The target was a lipoprotein from Enterobacteriaceae, possibly a single domain of it.

Target sequence: MSKLPFFIFLLFLTGCPGKGREGEASGIRQSIYIDRNYVCFTVDKKRILSRFILSTNGKHYKELLKGDFLHLSYPGTCFTVNLDRGIVYGTSYTIDNNNYYYTFIIDHEGNVVDLGEK

Starting sequence of the 93-residue minibinder: GFFFFFFFFFFRFFLGFLRRFIRRREVRELEREMEMLELVLEELQRQFQRRRGRRERRERFRRQAQRVLRRLLRRFLRRLRRVLRRRERRRRL

Predicted complex (target, then binder):
């Protein structure tokens, strides 16, 4: 069966200028390290983590990590977790009195896909 | 996003058709990637709606969301092309 109109529509979506005009500099803003078994809110020994929360987003909210009123430095900013593939996670944390928000999903190959840069 | 929702529904129908020509394992892999794209789209739409109060902030977020979606869609298309190329090689054997 021909799906030509559908395929053309798909190509039209991917045909937009996708390279961006040097938008790749955002990699510097990702100081958080995320792995399936391990999350470090910072790996810089000079920065102080004072608050954090990591949870699932969506229908089945589950809190995985939480801490308040802390003064942690690397490696004390790292925590053991068990993150599942295909689940959207959200995190909020405070480092040196600055608040950070980060949303991500782990793909089926185990790679972290960043859903929110700000 | 109502048009993107129709797009994903039609594409799922296309994958059902494609099942006749490729291995079931490869179909499952593509379906998992499609499901991830749908979840990402839903989360980005949710975040966009939360930013109703500031038009400048909404526009900035929209551009970021479009970049994420284009990146993921290209990844999906690359995987689809690999699957189809493997099928073509099997036909020659």
């Amino acid at each position: 069966m021909s799906k030509l109109p559908f395929f053309i529509f798909l190509l039209f979506l991917t045909g937009c200028p996708g390279k961006g005009r040097e938008g790749e500099a955002s990699g510097i803003r990702q100081s958080i390290y995320i792995d399936r078994n391990y999350v470090c809110f910072t790996v810089d020994k000079k920065r102080i983590l004072s608050r954090f929360i990591l949870s699932t987003n969506g229908k089945h909210y589950k809190e995985l990590l939480k801490g308040d009123f802390l003064h942690l430095s690397y490696p004390g900013t790292c925590f053991t977790v068990n993150l599942d593939r295909g689940i959207v996670y959200g995190t909020s944390y405070t480092i040196d009195n600055n608040n950070y928000y980060y949303t991500f999903i782990i793909d089926h190959e185990g790679n972290v896909v960043d859903l929110g840069e700000k | 996003g109502f048009f993107f929702f129709f797009f994903f529904f039609f594409f799922r129908f296309f994958l059902g058709f494609l099942r006749r020509f490729i291995r079931r394992r490869e179909v499952r892999e593509l379906e998992r990637e499609m499901e991830m794209l749908e979840l990402v789209l839903e989360e980005l739409q949710r975040q966009f709606q939360r930013r109703r109060g500031r038009r400048e902030r909404r526009e900035r977020f929209r551009r970021q969301a479009q970049r994420v979606l284009r990146r993921l869609l290209r990844r999906f298309l690359r995987r689809l092309r690999r699957v189809l190329r493997r099928r073509e090689r099997r036909r020659r054997l």

Every structure and outcome described here was predicted by computation, and none was measured.

The first variant, with glutamate in place of Phe14 and valine in place of Leu73, ranked level with the starting design. Neither could be placed on the target with confidence, so no contacts could be assigned. The starting design remained the template, the best design so far and the basis for the next substitutions.

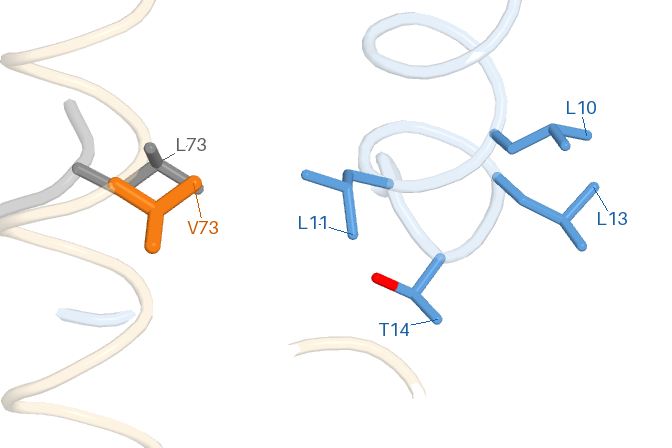
Valine in place of binder Leu73 near target Leu10, Leu11, Leu13 and Thr14, with the old side chain gray, the new one orange and the target blue. In every panel, a dashed line is a polar contact in that particular model; the description keeps to bonds found in a majority of the models.

Proline in place of Glu43 ranked lower. Proline tends to disrupt a helix, here the binder's second, but with no reliable pose this explanation remained conjecture.

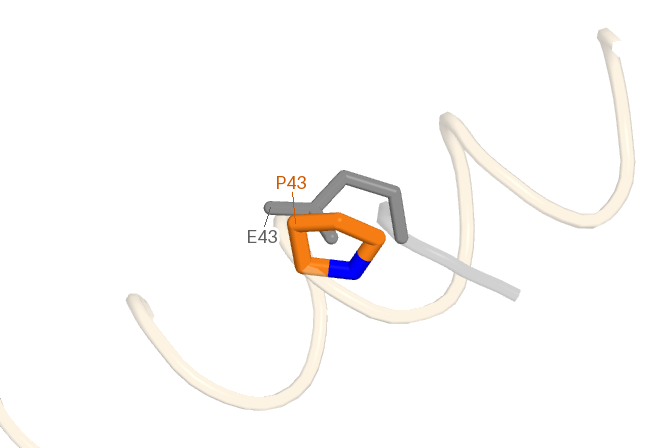
Proline in place of binder Glu43, with the old binder overlaid on the new pose and no target residue close enough to draw.

Tyrosine in place of Arg70 and alanine in place of Arg74 were predicted to be tolerated. Removing these positive charges from the third helix left the binding mode unresolved.

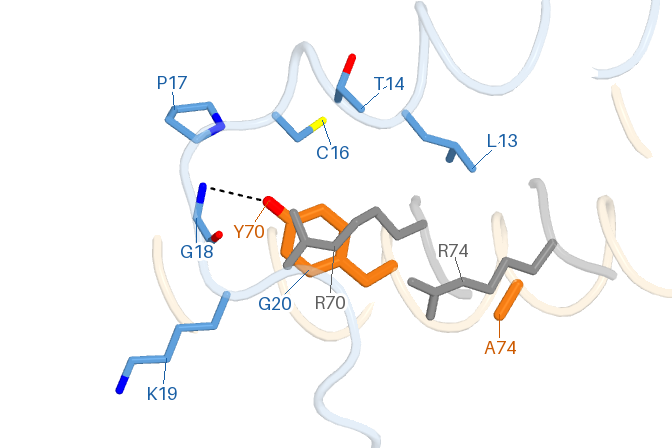
Tyrosine in place of binder Arg70 and alanine in place of Arg74, near target Leu13, Thr14 and Cys16 to Gly20.

Tryptophan in place of Val40, with lysine in place of Arg71, was predicted to be damaging. The former added considerable bulk while the latter conserved charge, but no trustworthy interface showed which mattered.

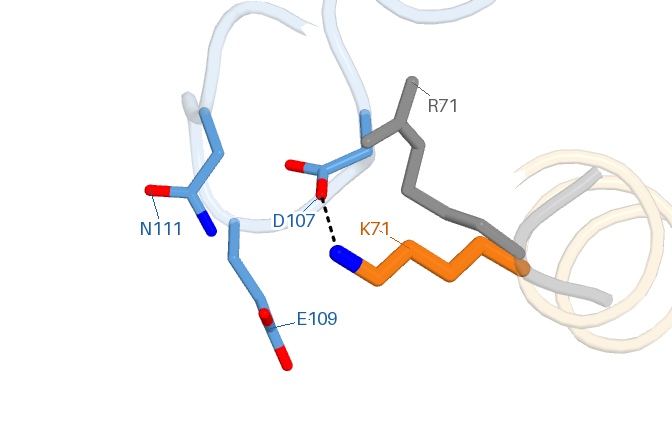
Lysine in place of binder Arg71 near target Asp107, Glu109 and Asn111, with the old binder overlaid on the new pose.

Arginine in place of Phe7 and valine in place of Phe13 left the ranking essentially unchanged. The first helix lost aromatic surface, and the binder's position stayed uncertain.

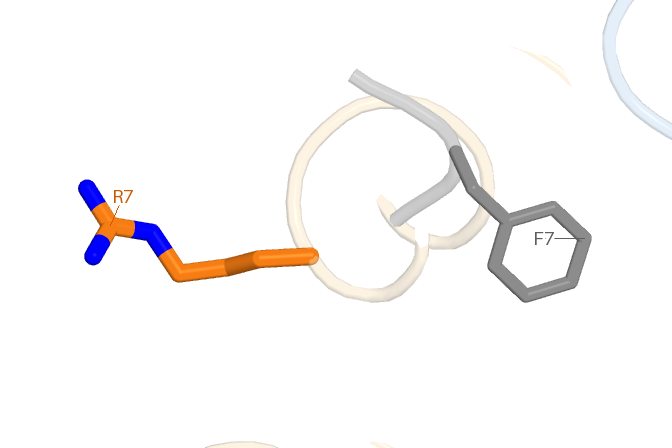
Arginine in place of binder Phe7, with the old binder overlaid on the new pose and no target residue within drawing range.

A variant with glutamate in place of Phe10 and phenylalanine in place of Leu39 ranked lower. It too lacked a dependable pose, so contacts offered no explanation.

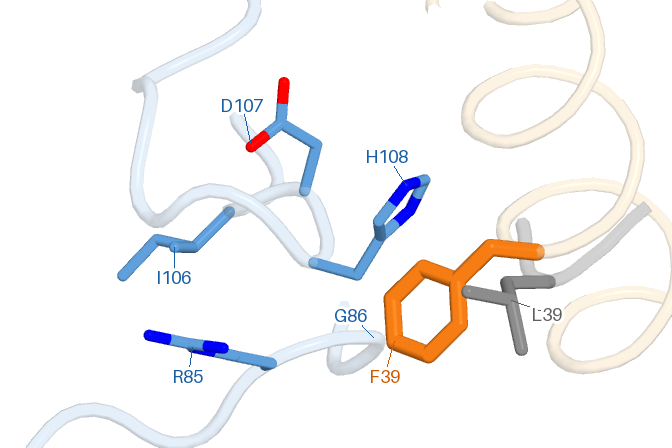
Phenylalanine in place of binder Leu39 near target Arg85, Gly86 and Ile106 to His108, with the old binder overlaid on the new pose.

Phenylalanine in place of both Gln47 and Leu77 was predicted to be damaging. The added rings on the second and third helices produced no credible interface, and the starting design was still the template.

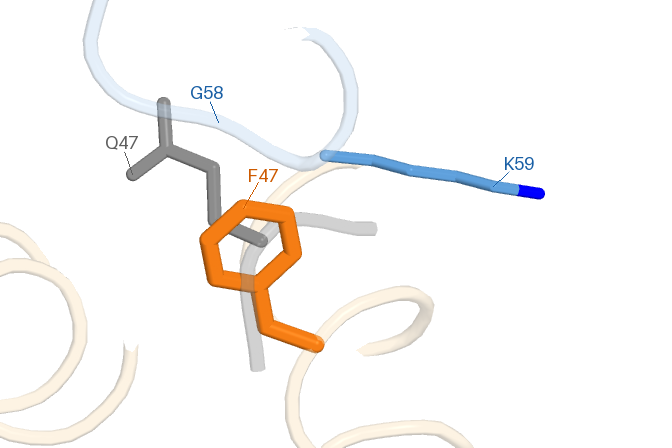
Phenylalanine in place of binder Gln47 near target Gly58 and Lys59, with the old binder overlaid on the new pose.

Tyrosine in place of Glu33 ranked higher and was carried forward. A confident pose emerged, with the new ring on the second helix resting against His108 in a target loop. An aromatic face suits a histidine ring, and removing a negative charge near the target's Asp107 and Glu109 may also have helped. Because this substitution was made alone, the gain could be assigned to it.

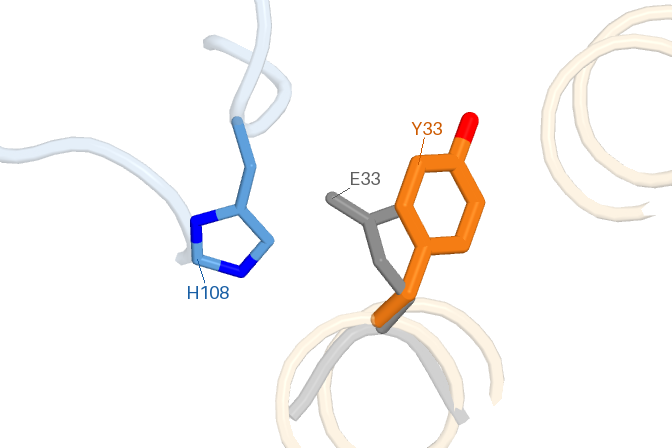
Tyrosine in place of binder Glu33, beside target His108.

Histidine in place of Gln64, together with phenylalanine in place of Leu77, ranked far higher and gave the next template. On the third helix, Gln64 had only grazed the target's Asp114 and Gly116, whereas the histidine hydrogen-bonded to the backbone of both and lay against Asp114. Its relatively rigid ring plausibly suited the backbone groups exposed along this strand. Leu77 had brushed target Leu4, and Phe77 made no persistent contact.

As the pose shifted, binder Val68 gained packing on target Val113, while the backbone of binder Arg32 lost a hydrogen bond to His108. The contacts pointed to His64, although neither substitution was tested alone.

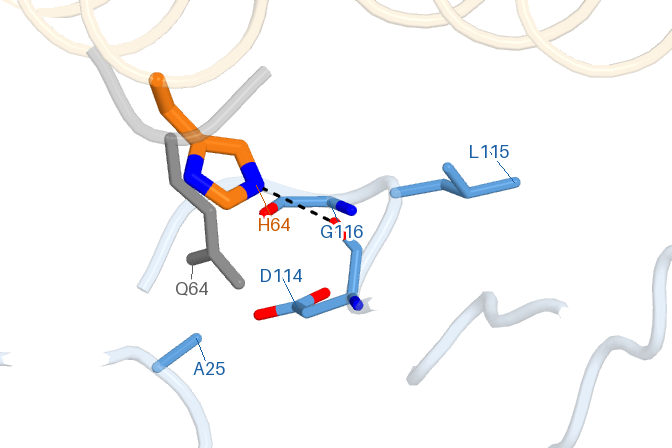
Histidine in place of binder Gln64, with target Ala25, Asp114, Leu115 and Gly116.

With histidine in place of Arg51 and tyrosine in place of Val68, the design ranked far lower and could no longer be placed reliably. Arg51 had formed a salt bridge with target Glu117, which the shorter, mostly neutral histidine was unlikely to reproduce. Val68 had fitted against target Val113, where tyrosine may have been too large. Either change could have been responsible.

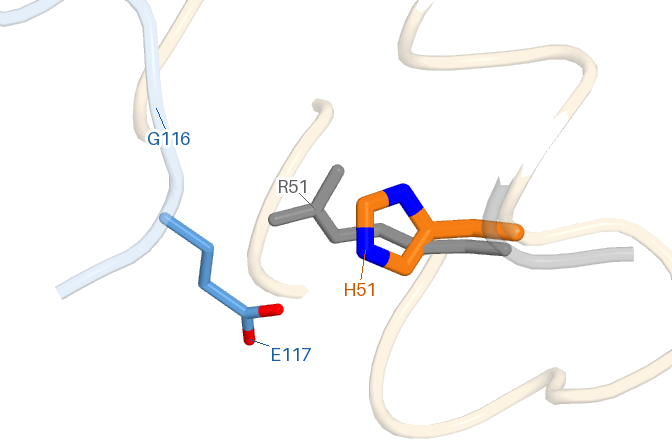
Histidine in place of binder Arg51 near target Gly116 and Glu117, with the variant overlaid on the earlier design's pose.

Phenylalanine in place of Leu44 and arginine in place of Leu84 were predicted to be tolerated, and were not retained. Like the leucine before it, Phe44 supplied hydrophobic contact with target Leu115, while position 84 had no lasting contact in either form. In a shifted pose, binder Gln47 exchanged its hydrogen bond to target Thr103 for one to the Leu115 backbone, and the Arg32 backbone bond to His108 returned.

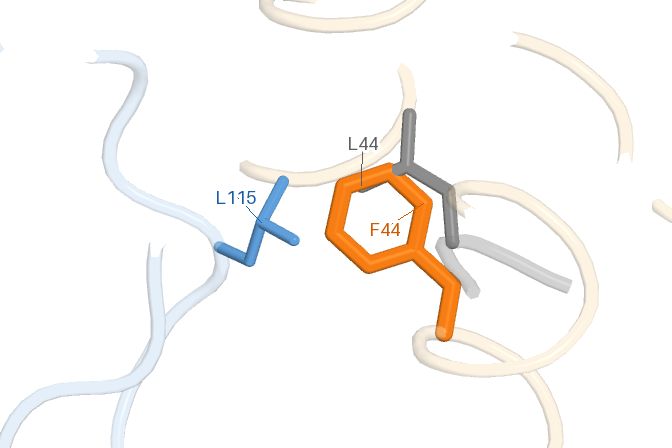
Phenylalanine in place of binder Leu44, beside target Leu115.

Leucine in place of Gly1, with serine in place of Phe61, was predicted to be strongly damaging. Neither residue at position 1 engaged the target. Phe61, on the third helix, had covered target Gly116, whose lack of a side chain leaves room for a ring; the serine instead hydrogen-bonded to Glu117. The binder moved, and its Glu43 and Leu44 both lost their packing on target Leu115. New hydrogen bonds, including those from binder Arg32 and Gln47, apparently could not make up for the lost packing.

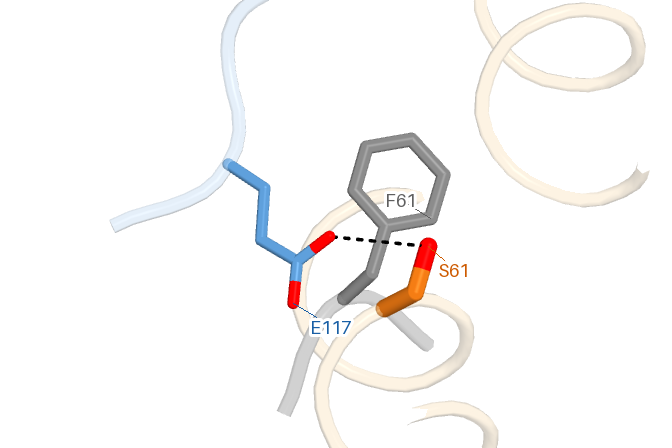
Serine in place of binder Phe61 near target Glu117, with the old binder overlaid on the new pose.

Proline in place of Arg32 and alanine in place of Leu39 were predicted to be advantageous, and both entered the template. Arg32 had made only marginal contact with target His108, whereas Pro32 hydrogen-bonded to it through the binder's backbone. Arginine had made such a bond in other variants, so any benefit of proline may have lain in restraining the local geometry. Leu39 had skimmed target Gly86 and Val88, and the smaller alanine skimmed only Val88.

The pose adjusted, bringing binder Phe14 against target Phe9 and breaking a salt bridge between binder Arg79 and target Glu109. The contributions of the two substitutions could not be separated.

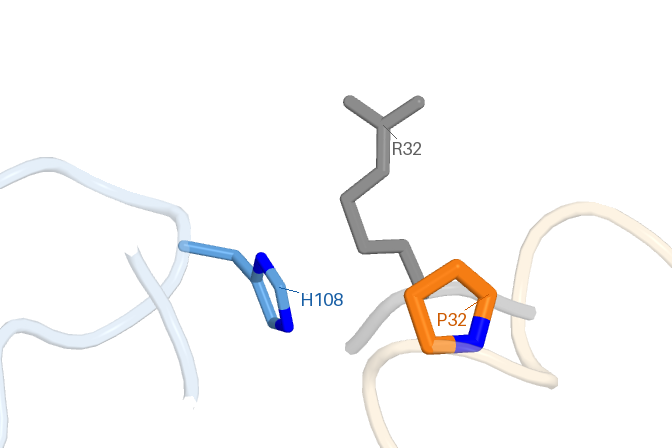
Proline in place of binder Arg32, beside target His108.

Phenylalanine in place of Leu69 and lysine in place of Arg71 ranked about equal to the template and were left behind. Neither third-helix position held a stable contact before or after. A shift in pose brought binder Phe17, Arg75 and Phe77 against target Leu4, Asn111 and Ile8, respectively. It also removed the Phe14 packing and a hydrogen bond from binder Arg51 to the Glu117 backbone, so gains and losses may have cancelled.

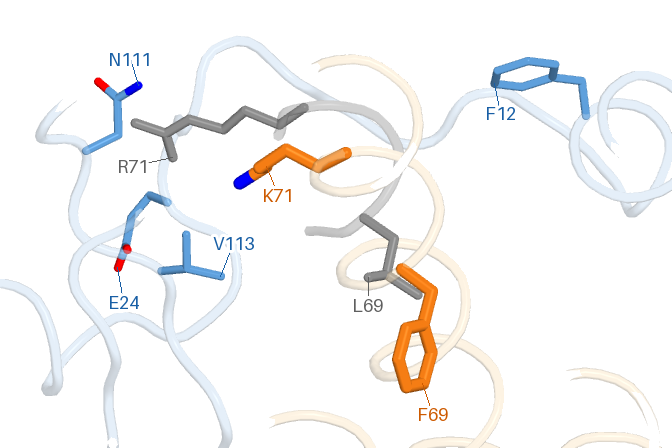
Lysine in place of binder Arg71 and phenylalanine in place of Leu69, with target Phe12, Glu24, Asn111 and Val113.

Methionine in place of Phe17 and tryptophan in place of Leu44 were predicted to be tolerated, leaving the template unchanged. Met17 reached target Phe6, whereas Phe17 had lacked a regular partner. Trp44 preserved the packing on target Leu115 and added a hydrogen bond to its backbone, as an indole nitrogen allows. Against this, binder Gln47 and Arg51 lost their hydrogen bonds to Thr103 and the Glu117 backbone.

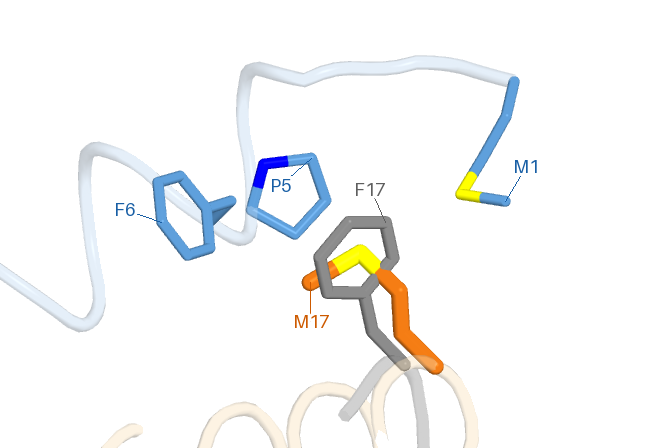
Methionine in place of binder Phe17, with target Met1, Pro5 and Phe6.

When leucine in place of Val40 accompanied tryptophan in place of Leu44, the variant ranked far lower. Trp44 made the same contacts as before. Val40, however, had touched both Ile105 and Leu115 on the target's strands, and leucine kept only Leu115. The displaced binder also lost the packing of its Phe14 on Phe9 and its Gln47 on Gly116. Since Trp44 had been tolerated in the preceding variant, the likelier cause was a poor fit of the longer leucine, alone or crowded by the tryptophan one helical turn away.

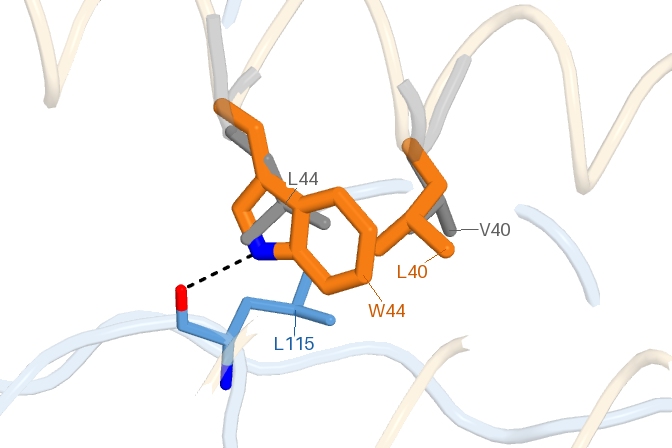
Leucine in place of binder Val40 and tryptophan in place of Leu44 near target Leu115, with the old binder overlaid on the new pose.

Aspartate in place of Glu35, combined with phenylalanine in place of Leu44, ranked higher and became the template. Position 35 stayed out of steady contact, and Phe44 took over the leucine's packing on target Leu115. Binder Gln47 gained contact with target Lys118 but lost its hydrogen bond to Thr103, and Arg51 lost its bond to the Glu117 backbone. Phe44 had earlier been merely tolerated, with another partner and template, and the contacts did not clearly explain this gain.

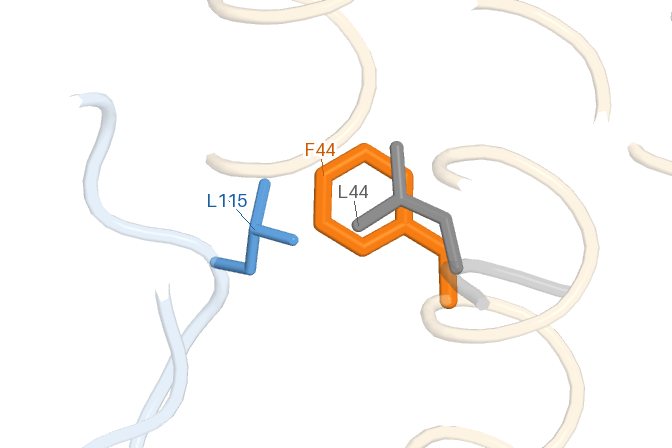
Phenylalanine in place of binder Leu44, next to target Leu115.

Lysine in place of Leu72 and threonine in place of Leu84 were predicted to be damaging. Leu72 had scarcely reached target Asp107, whereas the lysine formed a salt bridge with it and lay against Val113; position 84 again made no sustained contact. The shifted pose added contacts from binder Arg51 and Phe61 to Glu117, and from His64 to the Gly116 backbone. However, binder Gln47 lost its packing on Gly116 and Lys118, and Arg50 its packing on Lys118. These losses may have outweighed the new charge pairing, or removing the leucines may have loosened the binder's fold.

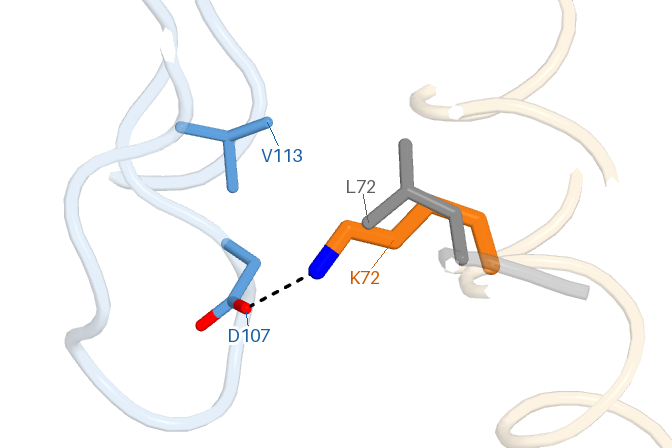
Lysine in place of binder Leu72, with target Asp107 and Val113.

The best design overall was therefore the template carrying Pro32, Tyr33, Asp35, Ala39, Phe44, His64 and Phe77. It ranked far higher than the starting design and had a confidently predicted interface.

Final sequence: GFFFFFFFFFFRFFLGFLRRFIRRREVRELEPYMDMLEAVLEEFQRQFQRRRGRRERRERFRRHAQRVLRRLLRRFFRRLRRVLRRRERRRRL

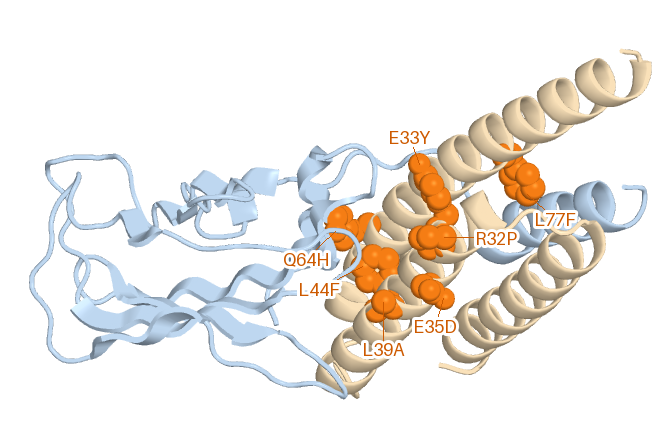
The whole final complex, with the target pale blue, the binder pale orange and side chains differing from the start shown as orange spheres.

The predictions favored a binder that laid its second and third helices across the target's C-terminal strands and neighboring loops. At target His108, they favored an aromatic ring at binder position 33 and a backbone hydrogen bond from Pro32, with Met36 covering Gly86, Ile105, Asp107 and His108. The hydrophobic center, target Ile105 and Leu115, was best served by a compact valine at position 40. Position 44, facing Leu115, accepted larger hydrophobic residues, with phenylalanine in the best design.

Around this center, the models favored polar side chains that both packed and hydrogen-bonded. Binder His64, Gln47 and Arg50 bonded to the backbone of target Asp114, Leu115 and Lys118, respectively, while Glu43 bonded to Asn57 and lay against Val88, Thr103 and Leu115. On the third helix, the small Val68 met target Val113, Arg70 rested on Phe12, and the positive Arg75 paired with Asp107 and Glu109.

The predictions disfavored proline at position 43 and, less certainly because these substitutions came in pairs, extra bulk at 40 or 68, histidine at 51, serine at 61 and lysine at 72. New hydrogen bonds or salt bridges were not favored when they came at the expense of packing along the target's Leu115 to Lys118.